The target is a glyoxalase from Actinomycetes, or possibly one domain of it. Its binding site spans several strands and nearby loops, mixing hydrophobic side chains with polar and charged ones.

Target sequence: MHGTIPILPSTDLDRTAAFFATVGFKEEERSEHYLVLGSGDAELHFALQDTATAGQCLVLVVDALALWKRLHEHAVTGVGDVADRAYGLRDFTLVDPDDNQVRIGSPIPSE

Starting design, a 75-residue minibinder: SYIVLSVYQIGGLIIVGINFKGRLRFLVVNEKDVPKRTVLLMPDEDGYVLSDKDEKRVKEIAYNTALYVLEQQNQ

The predicted pose of the binder on its target:
């Protein structure tokens, strides 16, 4: 079974790349209308659009709490509260400059 | 109408991403709860609430998707 890679709209690929660099996503590829960012095993793709309807996605990472703490320590904007959710994920939502809502989560550790 | 867009399997969870009536929803099946047919719907970030009928339908789709995945893994 394979997961899918999220593709979100961006009205300014440079701004998007700069924002996600503060989150820990490195630019891996770029073309005139497309941006690929990576962070370990996670990838985010962005398609350039003149106007954008904000998208939503789920990104699974190794340790969402550790990431959340790092983002808070560095005063990254758009970082929501992290919590252990009834559906079994520890997650928070990150809002980017185009109002995309990126939910970042990891499984709650088993006892 | 619906389209299953993604299936993730992590930490004993199967997470199903479904475009249901034009909106992206995520549903979670804990592998240990498959016999009980328990499916949890992740809240919509925009606060949209599905009707009882639609919630039941989307949970059925997610459960059947999760069951299919687990059955393929037992080969």
């Amino acid at each position: 079974m394979h997961g899918t890679i999220p593709i979100l709209p961006s009205t300014d690929l440079d701004r998007t790349a700069a924002f996600f660099a503060t989150v820990g996503f490195k630019e891996e590829e770029r073309s005139e209308h497309y941006l690929v960012l990576g962070s370990g095993d996670a990838e985010l793709h962005f398609a350039l659009q003149d106007t954008a309807t904000a998208g939503q996605c789920l990104v699974l990472v190794v340790d969402a709490l550790a990431l959340w703490k790092r983002l808070h320590e560095h005063a990254v904007t758009g970082v929501g509260d992290v919590a252990d959710r009834a559906y079994g994920l520890r997650d928070f939502t990150l809002v980017d400059p185009d109002d995309n809502q990126v939910r970042i989560g990891s499984p709650i550790p088993s006892e | 109408s619906y389209i299953v867009l993604s299936v993730y399997q992590i930490g004993g969870l199967i997470i199903v991403g479904i475009n249901f009536k034009g909106r992206l929803r995520f549903l979670v099946v804990n592998e240990k709860d498959v016999p009980k047919r328990t499916v949890l719907l992740m809240p919509d970030e925009d606060g949209y609430v599905l009707s009882d009928k639609d919630e039941k339908r989307v949970k059925e789709i997610a459960y059947n998707t999760a069951l299919y995945v687990l059955e393929q893994q037992n080969q």

All structures and binding effects described here are computed, and none is measured. The starting design, which has no reliable placement on the target, is the first baseline. Each trial modifies the baseline and replaces it only if predicted binding improves.

## Trial 1: position 15

Changing isoleucine 15 to arginine, in the binder's second strand, decreases predicted affinity. Neither version can be placed reliably on the target, so contacts offer no explanation.

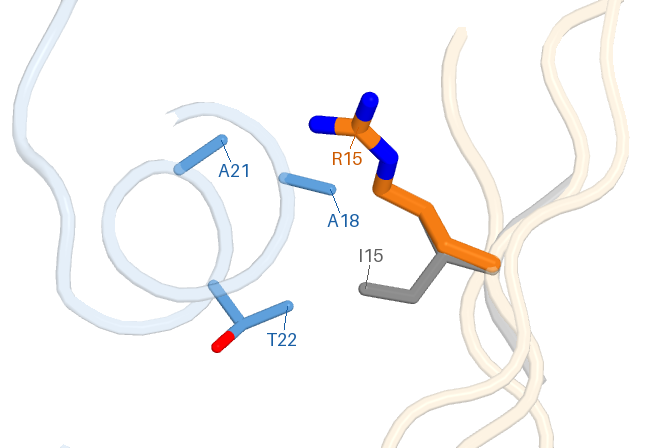
Isoleucine 15 to arginine, with the old binder laid onto the new pose near target Ala18, Ala21 and Thr22 (old side chain gray, new orange, target residues blue). Here and below, any dashes link polar atoms that lie close in one sampled model; only those that persist from model to model count as bonds in the text.

## Trial 2: position 44

Changing aspartate 44 to glutamine, in a binder loop, improves predicted binding and sets a new baseline. The binder now takes a defined position, with its Gln44 just grazing target Gln56. So light a contact explains little, though the longer reach or lost negative charge may help.

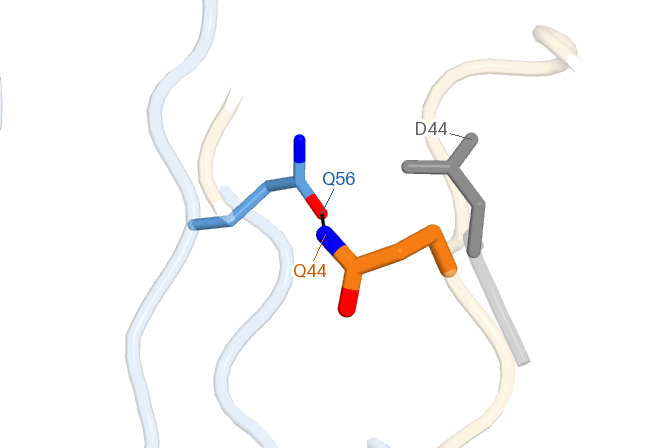
Aspartate 44 to glutamine, beside target Gln56.

## Trial 3: position 40

With leucine 40 changed to tyrosine, also in a binder loop, predicted binding is essentially unchanged. Leucine rests against target Tyr87, while the larger tyrosine also reaches Ala86, and binder Phe26 gains contact with target Cys57. The added packing brings no clear benefit, so the baseline keeps Leu40.

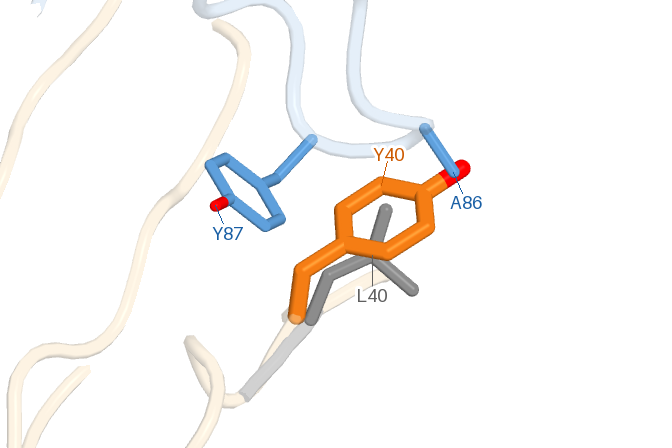
Leucine 40 to tyrosine, with target Ala86 and Tyr87.

## Trial 4: position 7

Valine 7 to methionine, in the binder's first strand, has a negative predicted effect. Valine only brushes target Met1, yet the variant's placement is uncertain. Valine branches at its beta carbon, a shape that favors strands, so its role may be structural.

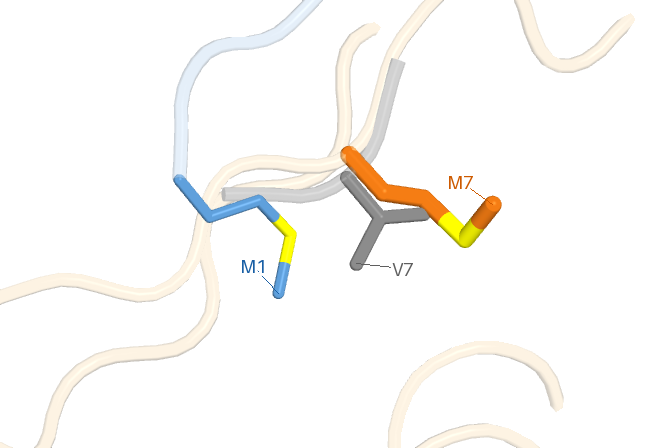
Valine 7 to methionine, near target Met1.

## Trial 5: position 42

Predicted affinity decreases on changing methionine 42 to isoleucine in a binder loop. Methionine nestles against target Leu58, Tyr87 and Leu89, whereas the variant has no dependable pose. A flexible, unbranched chain probably fits this hydrophobic cluster better.

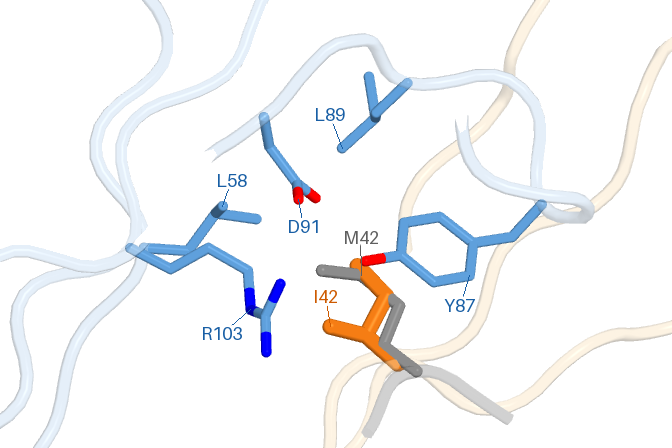
Methionine 42 to isoleucine, with target Leu58, Tyr87, Leu89, Asp91 and Arg103.

## Trial 6: position 8

Tyrosine 8 to tryptophan, in the first strand, is expected to give a much weaker binder. Tyrosine lies against target Leu60, and with tryptophan the docking becomes uncertain. The double ring may be too bulky here.

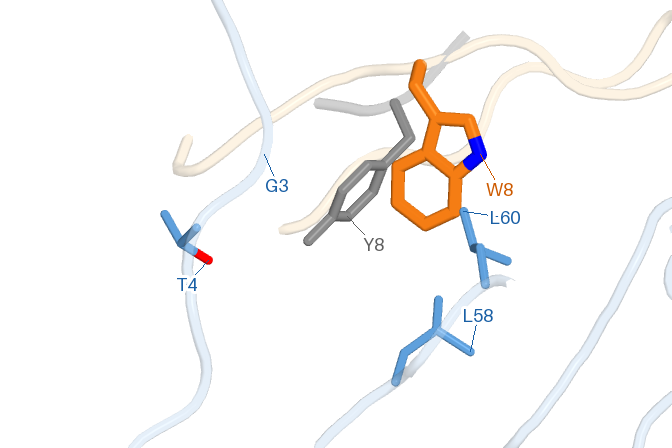
Tyrosine 8 to tryptophan, with the variant laid onto the earlier pose near target Gly3, Thr4, Leu58 and Leu60.

## Trial 7: position 44

Changing the binder's loop residue glutamine 44 to asparagine reduces predicted binding. The light touch on target Gln56 gives way to an unresolved pose. Asparagine and aspartate are both a carbon shorter than glutamine and both fare worse, suggesting that length matters beyond charge alone.

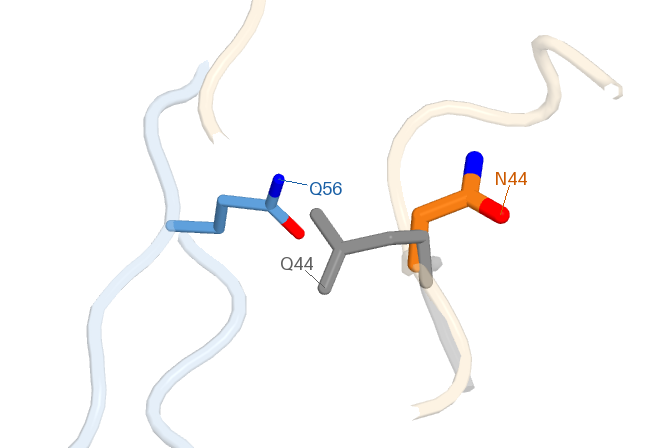
Glutamine 44 to asparagine, beside target Gln56.

## Trial 8: position 28

For valine 28 to threonine, in the binder's third strand, the predicted effect is strongly negative. Valine presses against target Tyr87, while the variant cannot be placed with confidence. Threonine has nearly the same shape but trades a methyl for a hydroxyl, so this contact probably needs to be nonpolar.

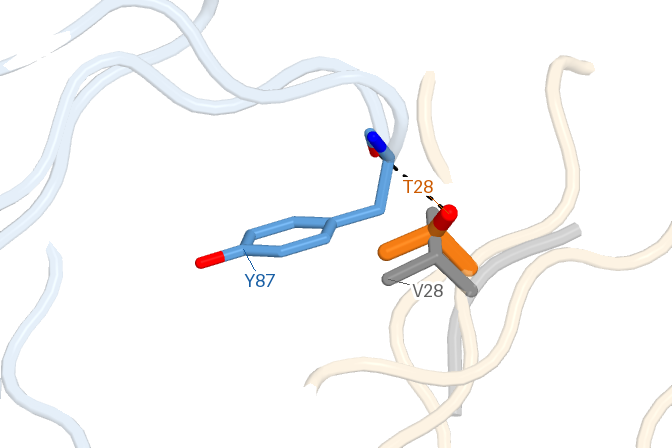
Valine 28 to threonine, next to target Tyr87.

## Trial 9: position 42

Methionine 42 to histidine, in the binder loop, sharply decreases predicted affinity. No clear arrangement replaces methionine's packing with target Leu58, Tyr87 and Leu89. A rigid, polar ring seems to suit this cluster even less than isoleucine does.

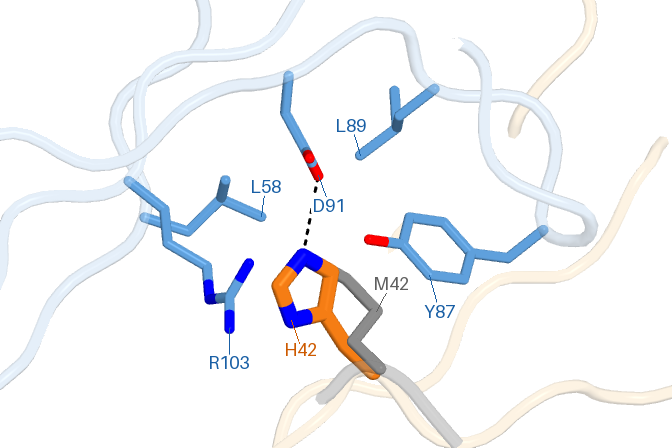
Methionine 42 to histidine, with target Leu58, Tyr87, Leu89, Asp91 and Arg103.

## Trial 10: position 55

Changing glutamate 55 to isoleucine, in the binder's second helix, reduces predicted binding. Glutamate has no consistent target contact, so the interface does not explain why the pose becomes uncertain. An effect on the binder's own fold is possible.

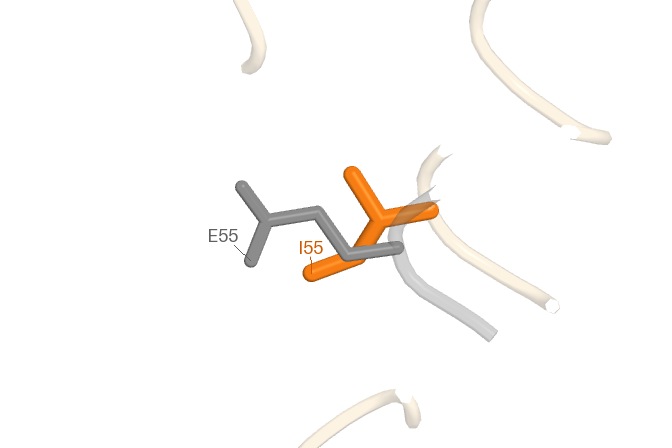
Glutamate 55 to isoleucine, with no target residue close enough to draw.

## Trial 11: position 13

Leucine 13 to proline, in the second strand, is expected to make a far weaker binder. Leucine sits against target Gly88 and Leu89, and the variant lacks a reliable pose. Proline has a constrained backbone with no amide hydrogen, so it likely distorts the strand as well as removing that packing.

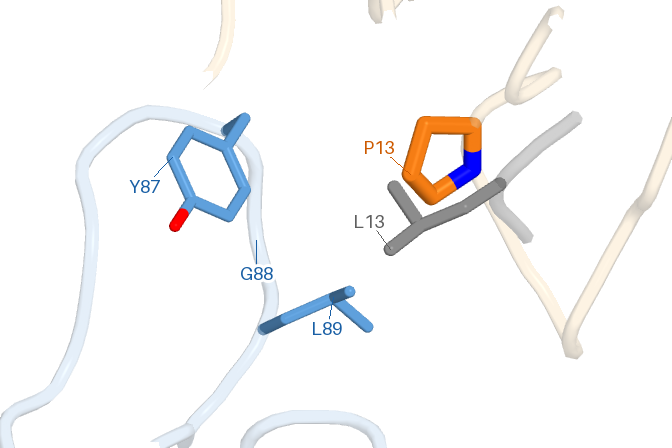
Leucine 13 to proline, near target Tyr87, Gly88 and Leu89.

## Trial 12: position 30

Changing asparagine 30 to lysine, in the binder's third strand, increases predicted affinity. Asparagine has no lasting target contact, but the longer lysine lies against target Tyr87 and hydrogen-bonds to the backbone of Ala86, which plausibly explains the gain. Binder Phe26 also picks up target Cys57. Lys30 joins Gln44 in the baseline.

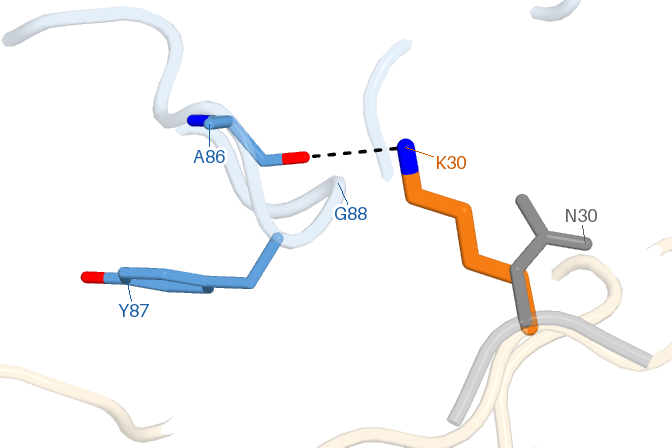
Asparagine 30 to lysine, with target Ala86, Tyr87 and Gly88.

## Trial 13: position 28

Valine 28 to tyrosine, in the binder's third strand, greatly reduces predicted binding. Valine's contact with target Tyr87 gives way to an uncertain pose, perhaps through crowding. Together with the threonine result, this suggests a need for a side chain both small and nonpolar.

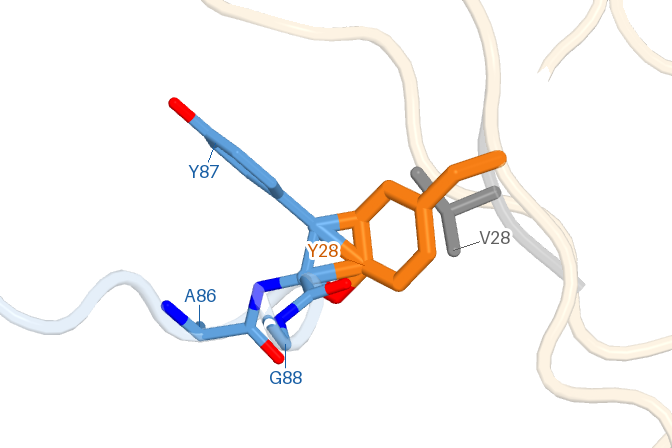
Valine 28 to tyrosine, with target Ala86, Tyr87 and Gly88.

## Trial 14: position 7

The predicted effect of valine 7 to tryptophan, in the binder's first strand, is negative. Tryptophan keeps the backbone hydrogen bond that valine now makes with target His2 and adds packing there, but binder Leu5 loses its backbone pairing with target Thr4. As with methionine, replacing valine may disturb the strand's alignment.

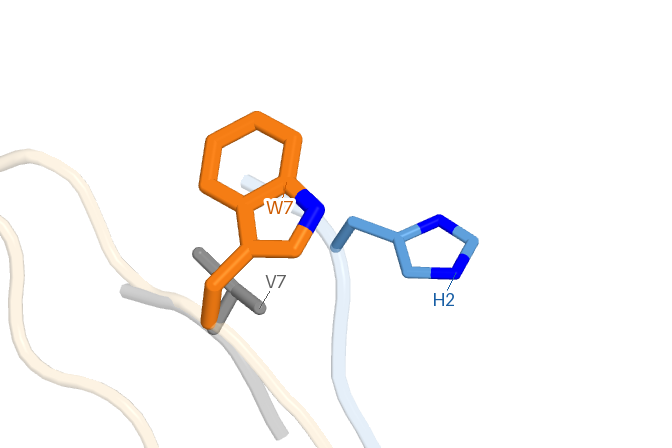
Valine 7 to tryptophan, beside target His2.

## Trial 15: position 42

The binder loop change methionine 42 to isoleucine, now on the baseline carrying Lys30, again decreases predicted affinity. Isoleucine keeps target Tyr87 and touches Arg103, but loses Leu58 and Leu89. Binder Pro43 trades packing against Arg103 for a backbone hydrogen bond to it, and binder Gln44 settles against target Gln56.

The salt bridge from binder Glu45 to target Arg103 disappears, as does the pairing of binder Leu5 with target Thr4. These losses apparently outweigh the new contacts.

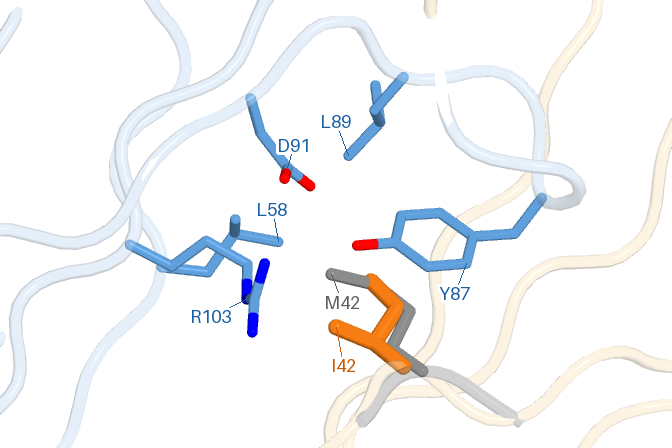
Methionine 42 to isoleucine, among target Leu58, Tyr87, Leu89, Asp91 and Arg103.

## Trial 16: position 26

Phenylalanine 26 to tyrosine, in the third strand, is expected to give a stronger binder and enters the baseline. The ring still lies against target Cys57 and Leu58, and the added hydroxyl hydrogen-bonds to the Leu58 backbone. Binder Ile15 also gains contact with Leu58. The benefit probably comes from adding a polar bond without sacrificing packing.

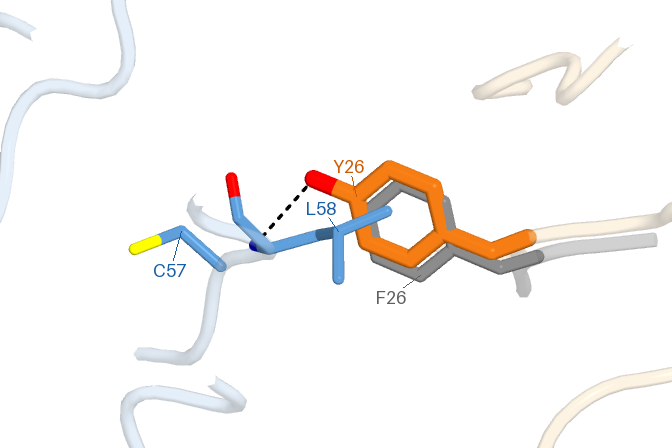
Phenylalanine 26 to tyrosine, with target Cys57 and Leu58.

## Trial 17: position 15

Changing isoleucine 15 to phenylalanine, in the binder's second strand, causes a large decrease in predicted affinity. Isoleucine fits against target Leu58, Leu60 and Leu89, whereas the variant has no trustworthy placement. The ring is hydrophobic but probably too large for this spot.

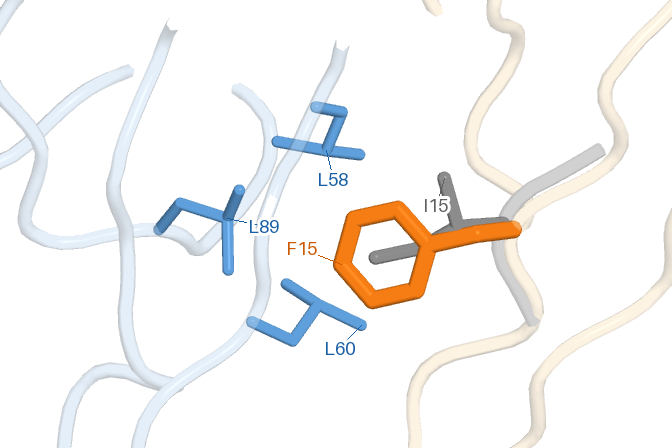
Isoleucine 15 to phenylalanine, with target Leu58, Leu60 and Leu89.

## Trial 18: position 40

The binder loop change leucine 40 to tyrosine, now alongside Tyr26 and Lys30, has a positive predicted effect and is carried forward. As in trial 3, tyrosine extends the contact from target Tyr87 to Ala86, so its contacts alone do not explain the different outcome. Binder Lys30 touches the same residues and may help, but no variant separates its influence from that of Tyr26.

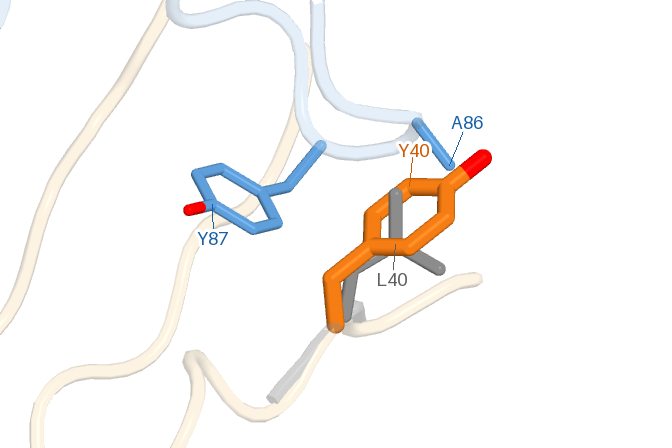
Leucine 40 to tyrosine, beside target Ala86 and Tyr87.

## Trial 19: position 15

Isoleucine 15 to leucine, in the binder's second strand, greatly reduces predicted binding. Leucine retains target Leu60 and Leu89 but loses Leu58. The two side chains are isomers, so shape appears decisive, consistent with arginine and phenylalanine also faring worse here.

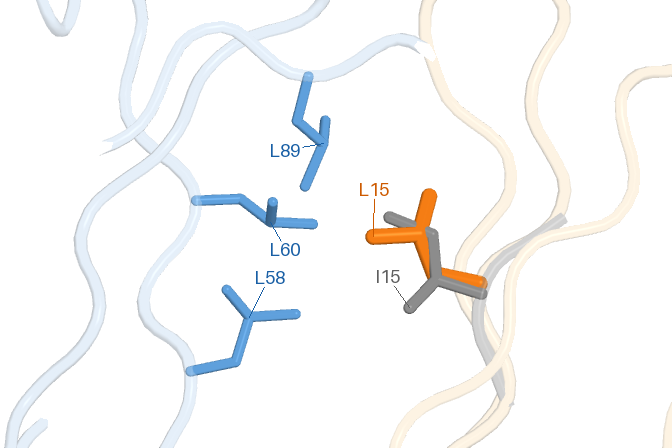
Isoleucine 15 to leucine, with target Leu58, Leu60 and Leu89.

## What the target wants

The best design is that of trial 18, which combines Tyr26, Lys30, Tyr40 and Gln44. It has a confidently modelled interface and is expected to be a much stronger binder than the start.

Final sequence: SYIVLSVYQIGGLIIVGINFKGRLRYLVVKEKDVPKRTVYLMPQEDGYVLSDKDEKRVKEIAYNTALYVLEQQNQ

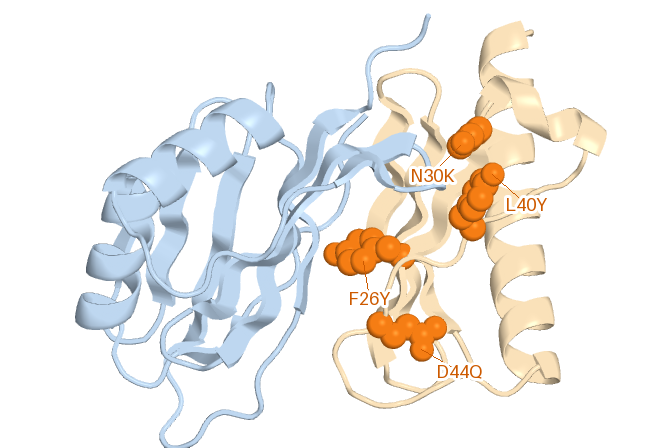
The whole final complex, with the target pale blue, the binder pale orange and side chains that differ from the start as orange spheres.

The predictions favor a closely fitted hydrophobic center. Binder Ile15 supplies the branched shape for target Leu58, Leu60 and Leu89, and flexible binder Met42 spans target Leu58, Tyr87 and Leu89. Around them, binder Tyr8 covers target Leu60, and binder Leu13 meets target Gly88 and Leu89. Target Tyr87 is best served by the binder's small, nonpolar Val28, together with long Lys30 and aromatic Tyr40.

They also favor hydrogen bonds to the target's backbone, from binder Tyr26 to Leu58, binder Lys30 to Ala86 and binder Leu5 to Thr4. In the binder loop, acidic Glu45 pairs with target Arg103, and glutamine is preferred at position 44 despite making little contact.

The predictions disfavor extra bulk at binder positions 7, 8, 15 and 28, altered branching at 15 and 42, polar replacements at 15, 28 and 42, and proline at 13. Away from the interface, glutamate is preferred to isoleucine at 55. Overall, they reward keeping the fitted center intact while adding contacts around it.